# Mutations in a minibinder against an ester cyclase

The target was an ester cyclase from an uncultured Roseobacter sp.

Target sequence: MTNSTLEANKAVVTRLLEEVFNGRNLDLLPEVLTQNFVLKPVAALPPEEAHGPEGMRAVYEGFYKGIPDVKAETLDMIAEGDIVMVYDRFGGRHEGPLGPFEATHKPLFWNVMHLYRLRDGKIAEDNVFVDALGLMQQVGAIPAGS

Starting binder sequence: MTRLQRFLARFGLLEVIADPGNAEKFIRAARRVYREIRREYPGNPDVLEEGREVVRLVEENADDPEAFYGALNILVVFAIRYLQ

Co-folded model of the target and the binder:
Amino acid sequence: MTNSTLEANKAVVTRLLEEVFNGRNLDLLPEVLTQNFVLKPVAALPPEEAHGPEGMRAVYEGFYKGIPDVKAETLDMIAEGDIVMVYDRFGGRHEGPLGPFEATHKPLFWNVMHLYRLRDGKIAEDNVFVDALGLMQQVGAIPAGS
Amino acid sequence: MTRLQRFLARFGLLEVIADPGNAEKFIRAARRVYREIRREYPGNPDVLEEGREVVRLVEENADDPEAFYGALNILVVFAIRYLQ
Repeated sequence: MTNSTLEANKAVVTRLLEEVFNGRNLDLLPEVLTQNFVLKPVAALPPEEAHGPEGMRAVYEGFYKGIPDVKAETLDMIAEGDIVMVYDRFGGRHEGPLGPFEATHKPLFWNVMHLYRLRDGKIAEDNVFVDALGLMQQVGAIPAGS
Repeated sequence: MTRLQRFLARFGLLEVIADPGNAEKFIRAARRVYREIRREYPGNPDVLEEGREVVRLVEENADDPEAFYGALNILVVFAIRYLQ
């Protein structure tokens, strides 16, 4: 894998996070995701599995509904082979429903590790791990530690 | 080298990410993580048990292309949670 290919892979992932998700430009999803794209959550973690650009649109729309001002902040990003790993923080005000959890009307933030697989300059797969314990504590589904 | 890259290099995890499907490297990386868990958390049975479960998950899935990337993500997040 050449350095220019690794930089191109990082650039398409950056475009997904900054232009598409943060910028609310969901019509661009087919430009950055393969048609057979799969979001694969680590077990027992939101979001649920989603397929293709339309599946991912629904996931993002769910986040915007729960947290209308949500933004992703990239903390670190690496590219090796056909993989891009991103450690990021999502945050905003929890003002709507987020899955089964009703709004808390408080700031809500959590960390996410994405393992993206790239194919032909597009994202083919996102194996996503959400810090579910911290998220569950903030939304009141389980007690915060003392 | 970024902070995440330096952290992952400590356990051989950058080599695993660069050479997906190499089960031997993956299992070795998991065992390195668990060795540090034992060193840092010797009196914490919950963390030690979680670490054993993570190693078992890697050993069971290291040569399965369908499960490899999910297991890798679990190991990396476990390491970040307890060793960073």

All structures and effects on binding described here were computed, and none has been tested by experiment.

## The binder's N-terminus and helix 5

Introducing L4→T and Q5→M into helix 1 of the starting binder, the initial reference, was predicted to weaken binding. Binder L4 had lain against target D76 and M113, with its backbone hydrogen-bonded to D76, and binder Q5 had rested on target I78. The variant could not be placed reliably on the target. Threonine is shorter and more polar than leucine and less suited to a helix, which may have mattered, but its effect could not be separated from that of M5.

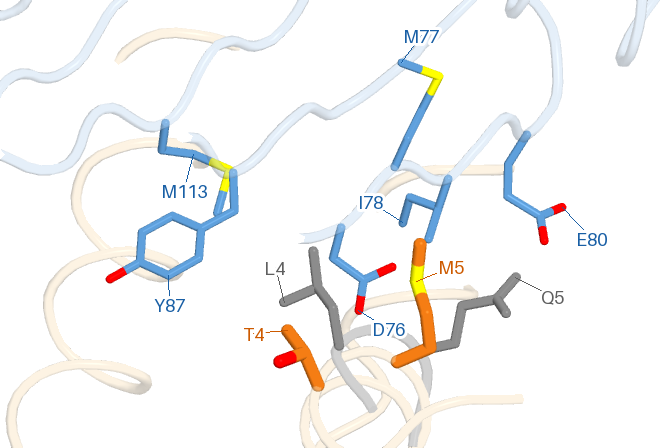
L4→T and Q5→M laid onto the earlier pose near target D76, I78 and M113, with old side chains in gray, new ones in orange and target residues in blue. These views use one predicted model apiece and draw its polar contacts as dashes; the discussion ignores those that don't recur across predictions.

With Y69→V in helix 5, the binder's hold on the target was expected to loosen. The tyrosine had covered target I83, L115 and R117, and the valine variant had no dependable binding geometry. Valine is short and branches next to the backbone, so it probably could not reach across this largely nonpolar patch of target strands. The starting design remained the reference.

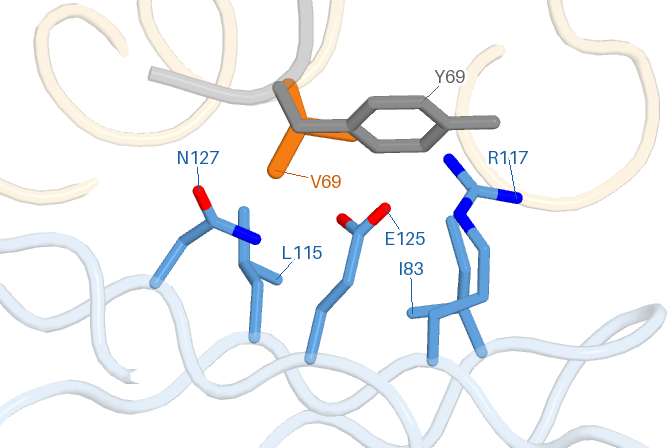
Y69→V with target I83, L115, R117, E125 and N127.

Predicted affinity increased following the binder mutations F68→Y and Y69→L. Position 68 made no consistent contact with the target as either residue. L69 kept the contacts with target I83 and L115 and met E125 and N127 in place of R117, while binder N73 gained contacts with target L115 and F129. Leucine reaches farther than valine and is less bulky than tyrosine, and it may have let the helix settle more closely. This comparison alone could not apportion the gain. Both mutations were carried into the new reference.

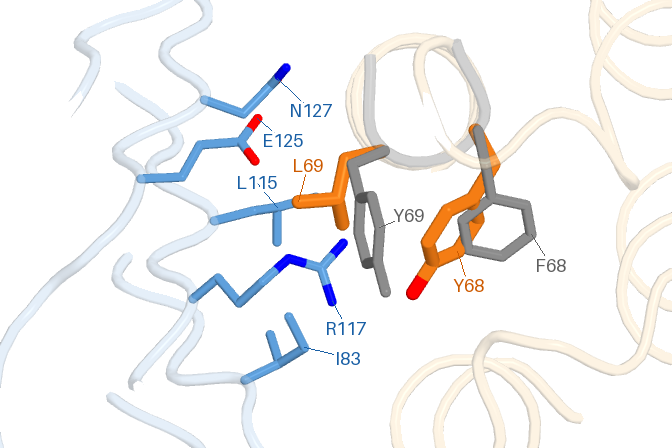
F68→Y and Y69→L with target I83, L115, R117, E125 and N127.

The variant carrying L69→I and L72→V came out far behind the reference in predicted binding. Binder L69 had spanned target I83, L115, E125 and N127, and binder L72 had also leaned on L115. No credible pose was obtained after the change. Both replacements were nonpolar but β-branched, and valine was also shorter. Hydrophobicity alone therefore appeared insufficient around target L115, although either mutation could have caused the loss.

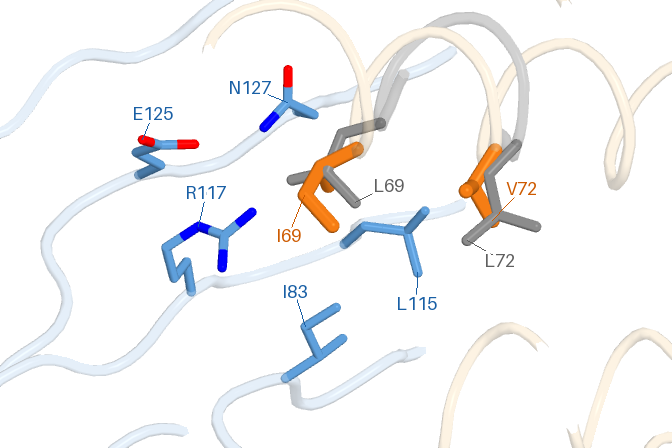
L69→I and L72→V with target I83, L115, R117, E125 and N127.

In the I17→L, L69→R double mutant, modeled binding was greatly diminished. Binder I17, in helix 2, had contacted target E80, I83 and M85, sharing I83 with binder L69. The variant's position on the target was uncertain. Arginine might in principle pair with target E125, but it would also bring a positive charge close to R117 and the nonpolar I83 and L115. The altered shape at position 17 may have contributed as well.

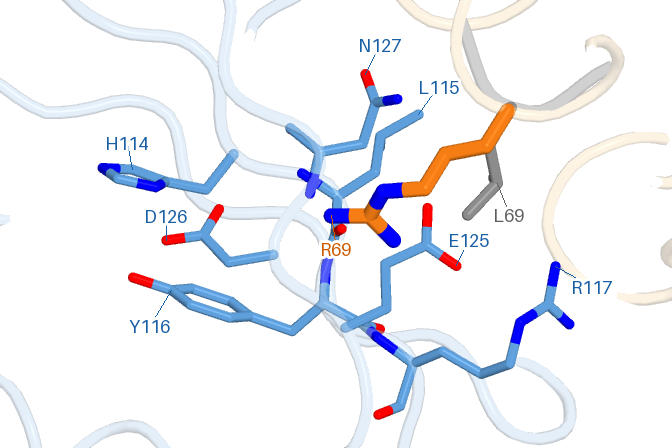
L69→R laid onto the earlier pose near target L115, R117, E125 and N127.

Adding L69→R together with I74→A was likewise predicted to make binding much weaker. Binder I74 had fitted against target V42 and F129, a nonpolar surface that alanine would cover poorly, and again no trustworthy pose emerged. The two arginine variants together suggested that a long, charged side chain was unsuited to position 69, though each carried a second mutation. The reference kept L69 and I74.

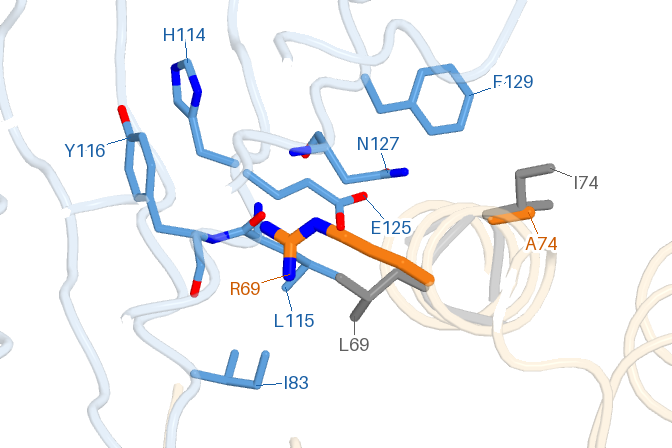
L69→R and I74→A laid onto the earlier pose near target I83, L115, E125, N127 and F129.

## Helices 1, 2 and 5 along the target's strands

With R3→L in helix 1, the binder's hold was computed to tighten. Both arginine and leucine only grazed target D76, so the contacts did not explain the gain. Although the arginine lay near an acidic residue, it had formed no salt bridge, and its charge was apparently dispensable. L3 was carried forward in the new reference.

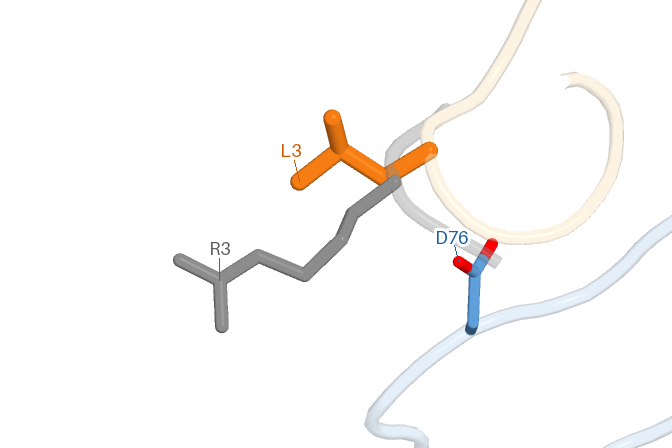
R3→L with target D76.

Predicted affinity fell sharply following L69→F and I80→V in helix 5. In this reference, binder L69 sat against target I83, L115, R117 and N127, while binder I80 made only glancing contact with target Y87 and M113. The variant found no well-defined pose. A rigid ring may have fitted less well than leucine, but tyrosine had been accommodated here in the starting design, and the shortening of residue 80 could also have been responsible.

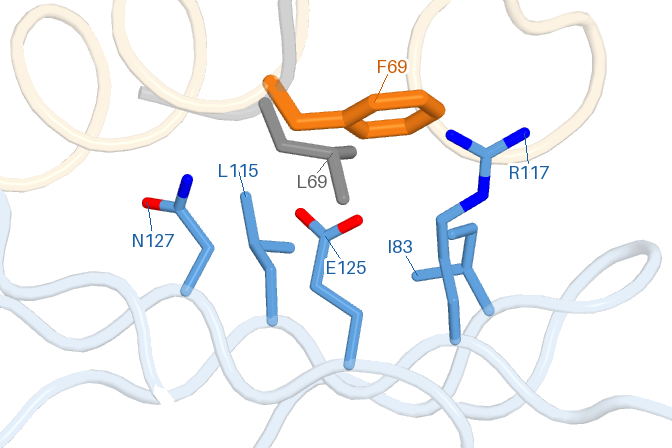
L69→F with target I83, L115, R117, E125 and N127.

The variant with L8→A and A9→K in helix 1 finished ahead of the reference in predicted binding. Binder L8 had pressed against target M85, whereas A8 only brushed I78. Position 9 had no lasting target contact before or after. Elsewhere, the backbone of binder L3 gained a hydrogen bond to target D76, binder A18 met target E80, and binder I80 settled on target Y87. Contacts were lost between binder Q5 and target I78 and between binder I17 and target M85.

Removing bulk at position 8 may have allowed the helices to reseat slightly, but a contribution from the lysine could not be excluded. Both mutations entered the reference.

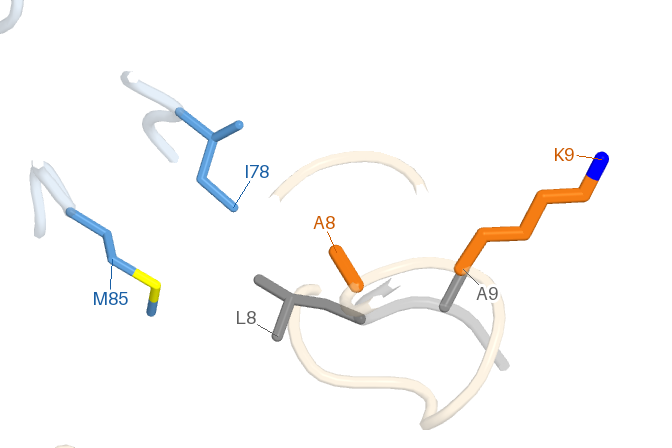
L8→A and A9→K with target I78 and M85.

In the T2→Y mutant, predicted binding was diminished. Binder T2, in the loop preceding helix 1, had nestled against target D76 and hydrogen-bonded to it. Tyrosine lost the bond and scarcely reached that residue. Binder L4 gained contacts with target V86, Y87 and M113, but these did not compensate. Threonine holds its hydroxyl close to the backbone, which probably suited the nearby carboxylate better than a hydroxyl at the far end of a ring. T2 was retained.

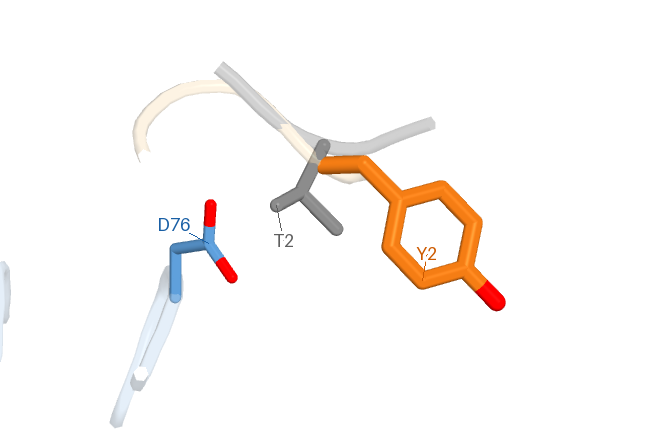
T2→Y with target D76.

Introducing L4→Y was expected to make binding much weaker. Binder L4 had by then been lodged against target D76, I78 and M85, with its backbone hydrogen-bonded to D76. The tyrosine variant could not be positioned with any assurance. The larger, rigid side chain may have crowded this site and displaced the backbone. Taken with the earlier T4-containing variant, the result suggested a preference for a medium-sized aliphatic residue.

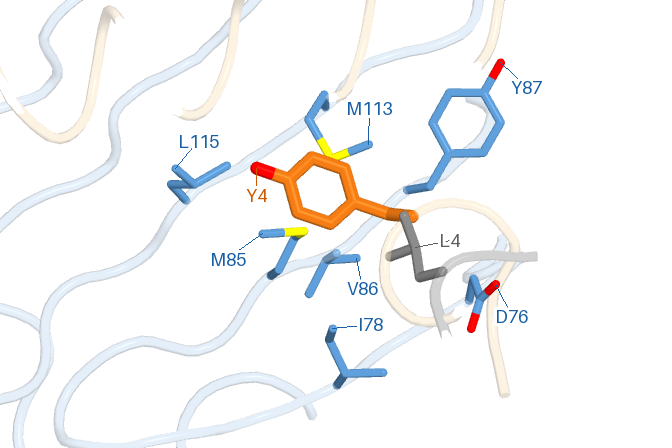
L4→Y laid onto the earlier pose near target D76, I78, M85, Y87 and M113.

With A18→L in helix 2, the binder's modeled hold loosened considerably. Both alanine and leucine contacted target E80, so the contacts offered little explanation for so large a loss. One possibility was that a bigger nonpolar group crowded the glutamate or shielded its charge from water. The reference kept alanine.

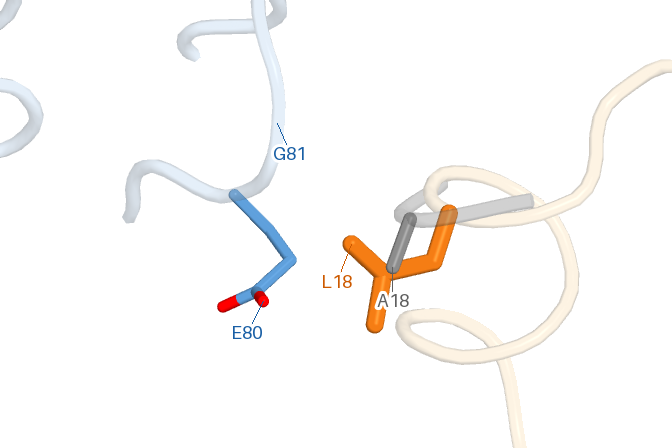
A18→L with target E80 and G81.

## Helix 5 around target R117 and N127

Computed affinity decreased greatly following the binder mutations L69→Q and G70→V. Q69 formed a hydrogen bond to target N127 but gave up leucine's contacts with I83, L115 and R117. G70 had lightly touched target V42 and N127, whereas V70 had no stable contact. The binder shifted on the target: its L3 and L4 lost their backbone hydrogen bonds to D76, and its I17 left E80. New contacts of binder L4 with target M77 and V86, and of binder F7 with target M85, did not offset this. Either the polar residue at 69 or the added bulk at 70 could have driven the movement.

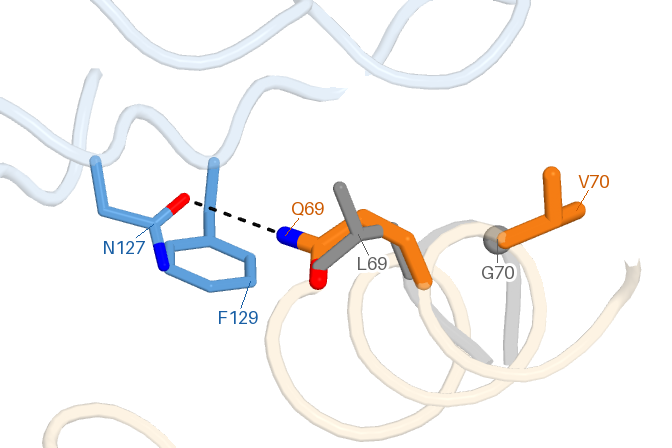
L69→Q and G70→V with target N127 and F129, the old binder laid onto the new pose.

The P65→D variant came out about level with the reference in predicted binding. Proline and aspartate each made only marginal contact with target R117. The new negative charge formed no salt bridge, probably because this binder position lay too far toward the rim. The mutation was not carried forward.

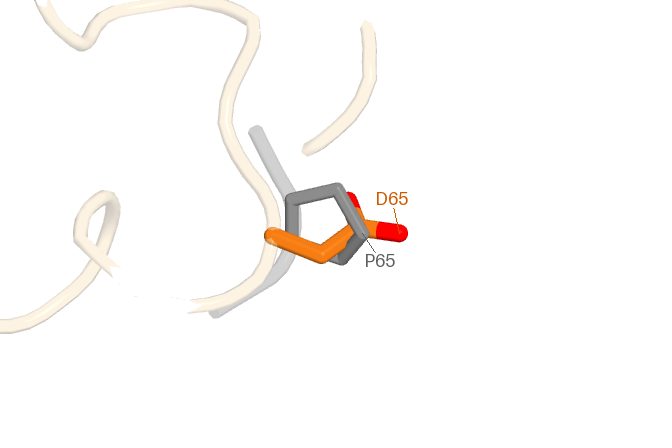
P65→D, with no target residue close enough to be drawn.

In the N73→S, I74→M double mutant, predicted binding was strongly diminished. Binder N73 had been seated among target V42, M113, L115 and F129, hydrogen-bonding to the backbone of M113 and N127 and to the N127 side chain. Serine made none of these bonds and kept only faint contacts, while M74 preserved isoleucine's contacts with target V42 and F129. Binder E66 also came close to the like-charged target E125. The lost hydrogen bonds were the likeliest cause, since serine lacks both the reach and the paired donor and acceptor of an amide, but N73→S was not examined alone.

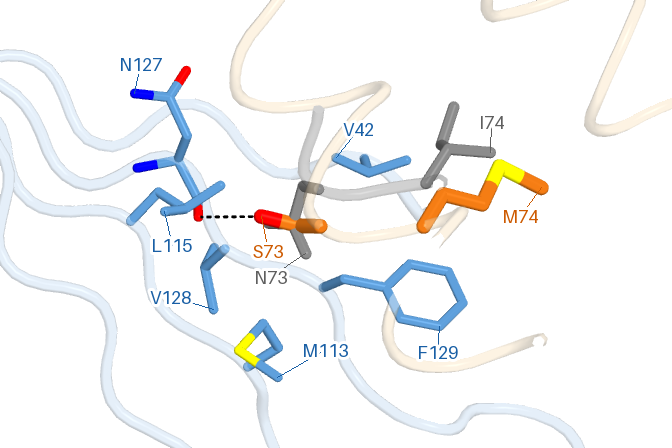
N73→S and I74→M with target V42, M113, L115, N127 and F129.

Adding Y68→F, which restored the binder's original residue, was predicted to make binding tighter. Neither side chain engaged the target steadily, but neighboring binder L69 regained its contact with target E125. Removing the hydroxyl may have acted indirectly, through the binder's own packing. The result also suggested that L69 had supplied the earlier gain from F68→Y and Y69→L, although other positions had changed since. F68 was kept.

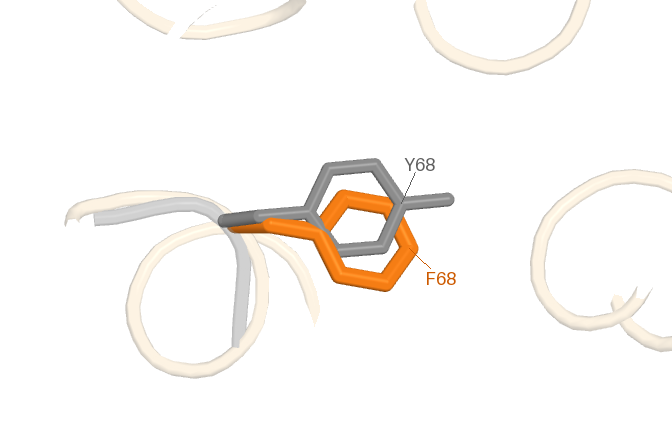
Y68→F, with no target residue close enough to be drawn.

## The interface as a whole

The Y68→F variant was the best design overall. It differed from the start by R3→L, L8→A, A9→K and Y69→L, was predicted to bind far better, and had a confidently modeled interface.

Final binder sequence: MTLLQRFAKRFGLLEVIADPGNAEKFIRAARRVYREIRREYPGNPDVLEEGREVVRLVEENADDPEAFLGALNILVVFAIRYLQ

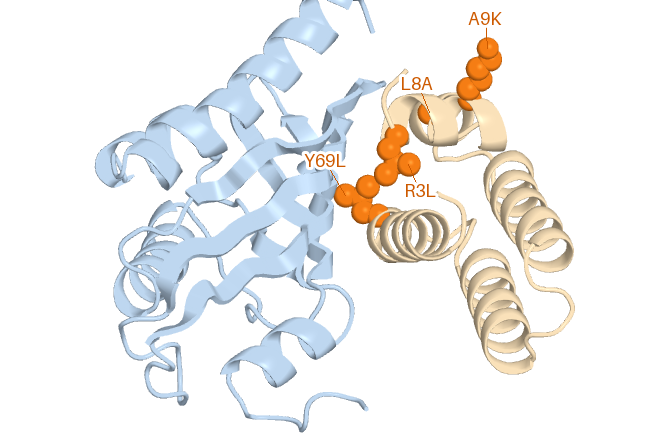
The final complex, with the target in pale blue, the binder in pale orange and side chains that differ from the start as orange spheres.

The predictions favored a mostly aliphatic face on binder helix 5 surrounding a hydrogen-bonding asparagine. Leucine was preferred at position 69, over target I83, L115, R117, E125 and N127, and binder N73 supplied an amide to the target backbone at M113 and N127. Around them, binder L72 covered target L115, I74 met V42 and F129, V76 met M85, V77 met M113 and F129, and I80 met Y87.

At target D76, the models favored threonine at binder position 2, backbone hydrogen bonds from L3 and L4, and a leucine side chain at position 4 reaching target I78 and M85. Near target E80, they retained binder L14 and I17 and preferred a small residue at position 18. They also favored A8 with K9, as a pair, and phenylalanine over tyrosine at position 68.

The clearest changes to avoid, according to the predictions, were tyrosine at binder position 2 or 4, leucine at 18 and valine at 69. Variants with isoleucine, phenylalanine, arginine or glutamine at 69, or serine at 73, were also strongly disfavored, though each carried a second mutation.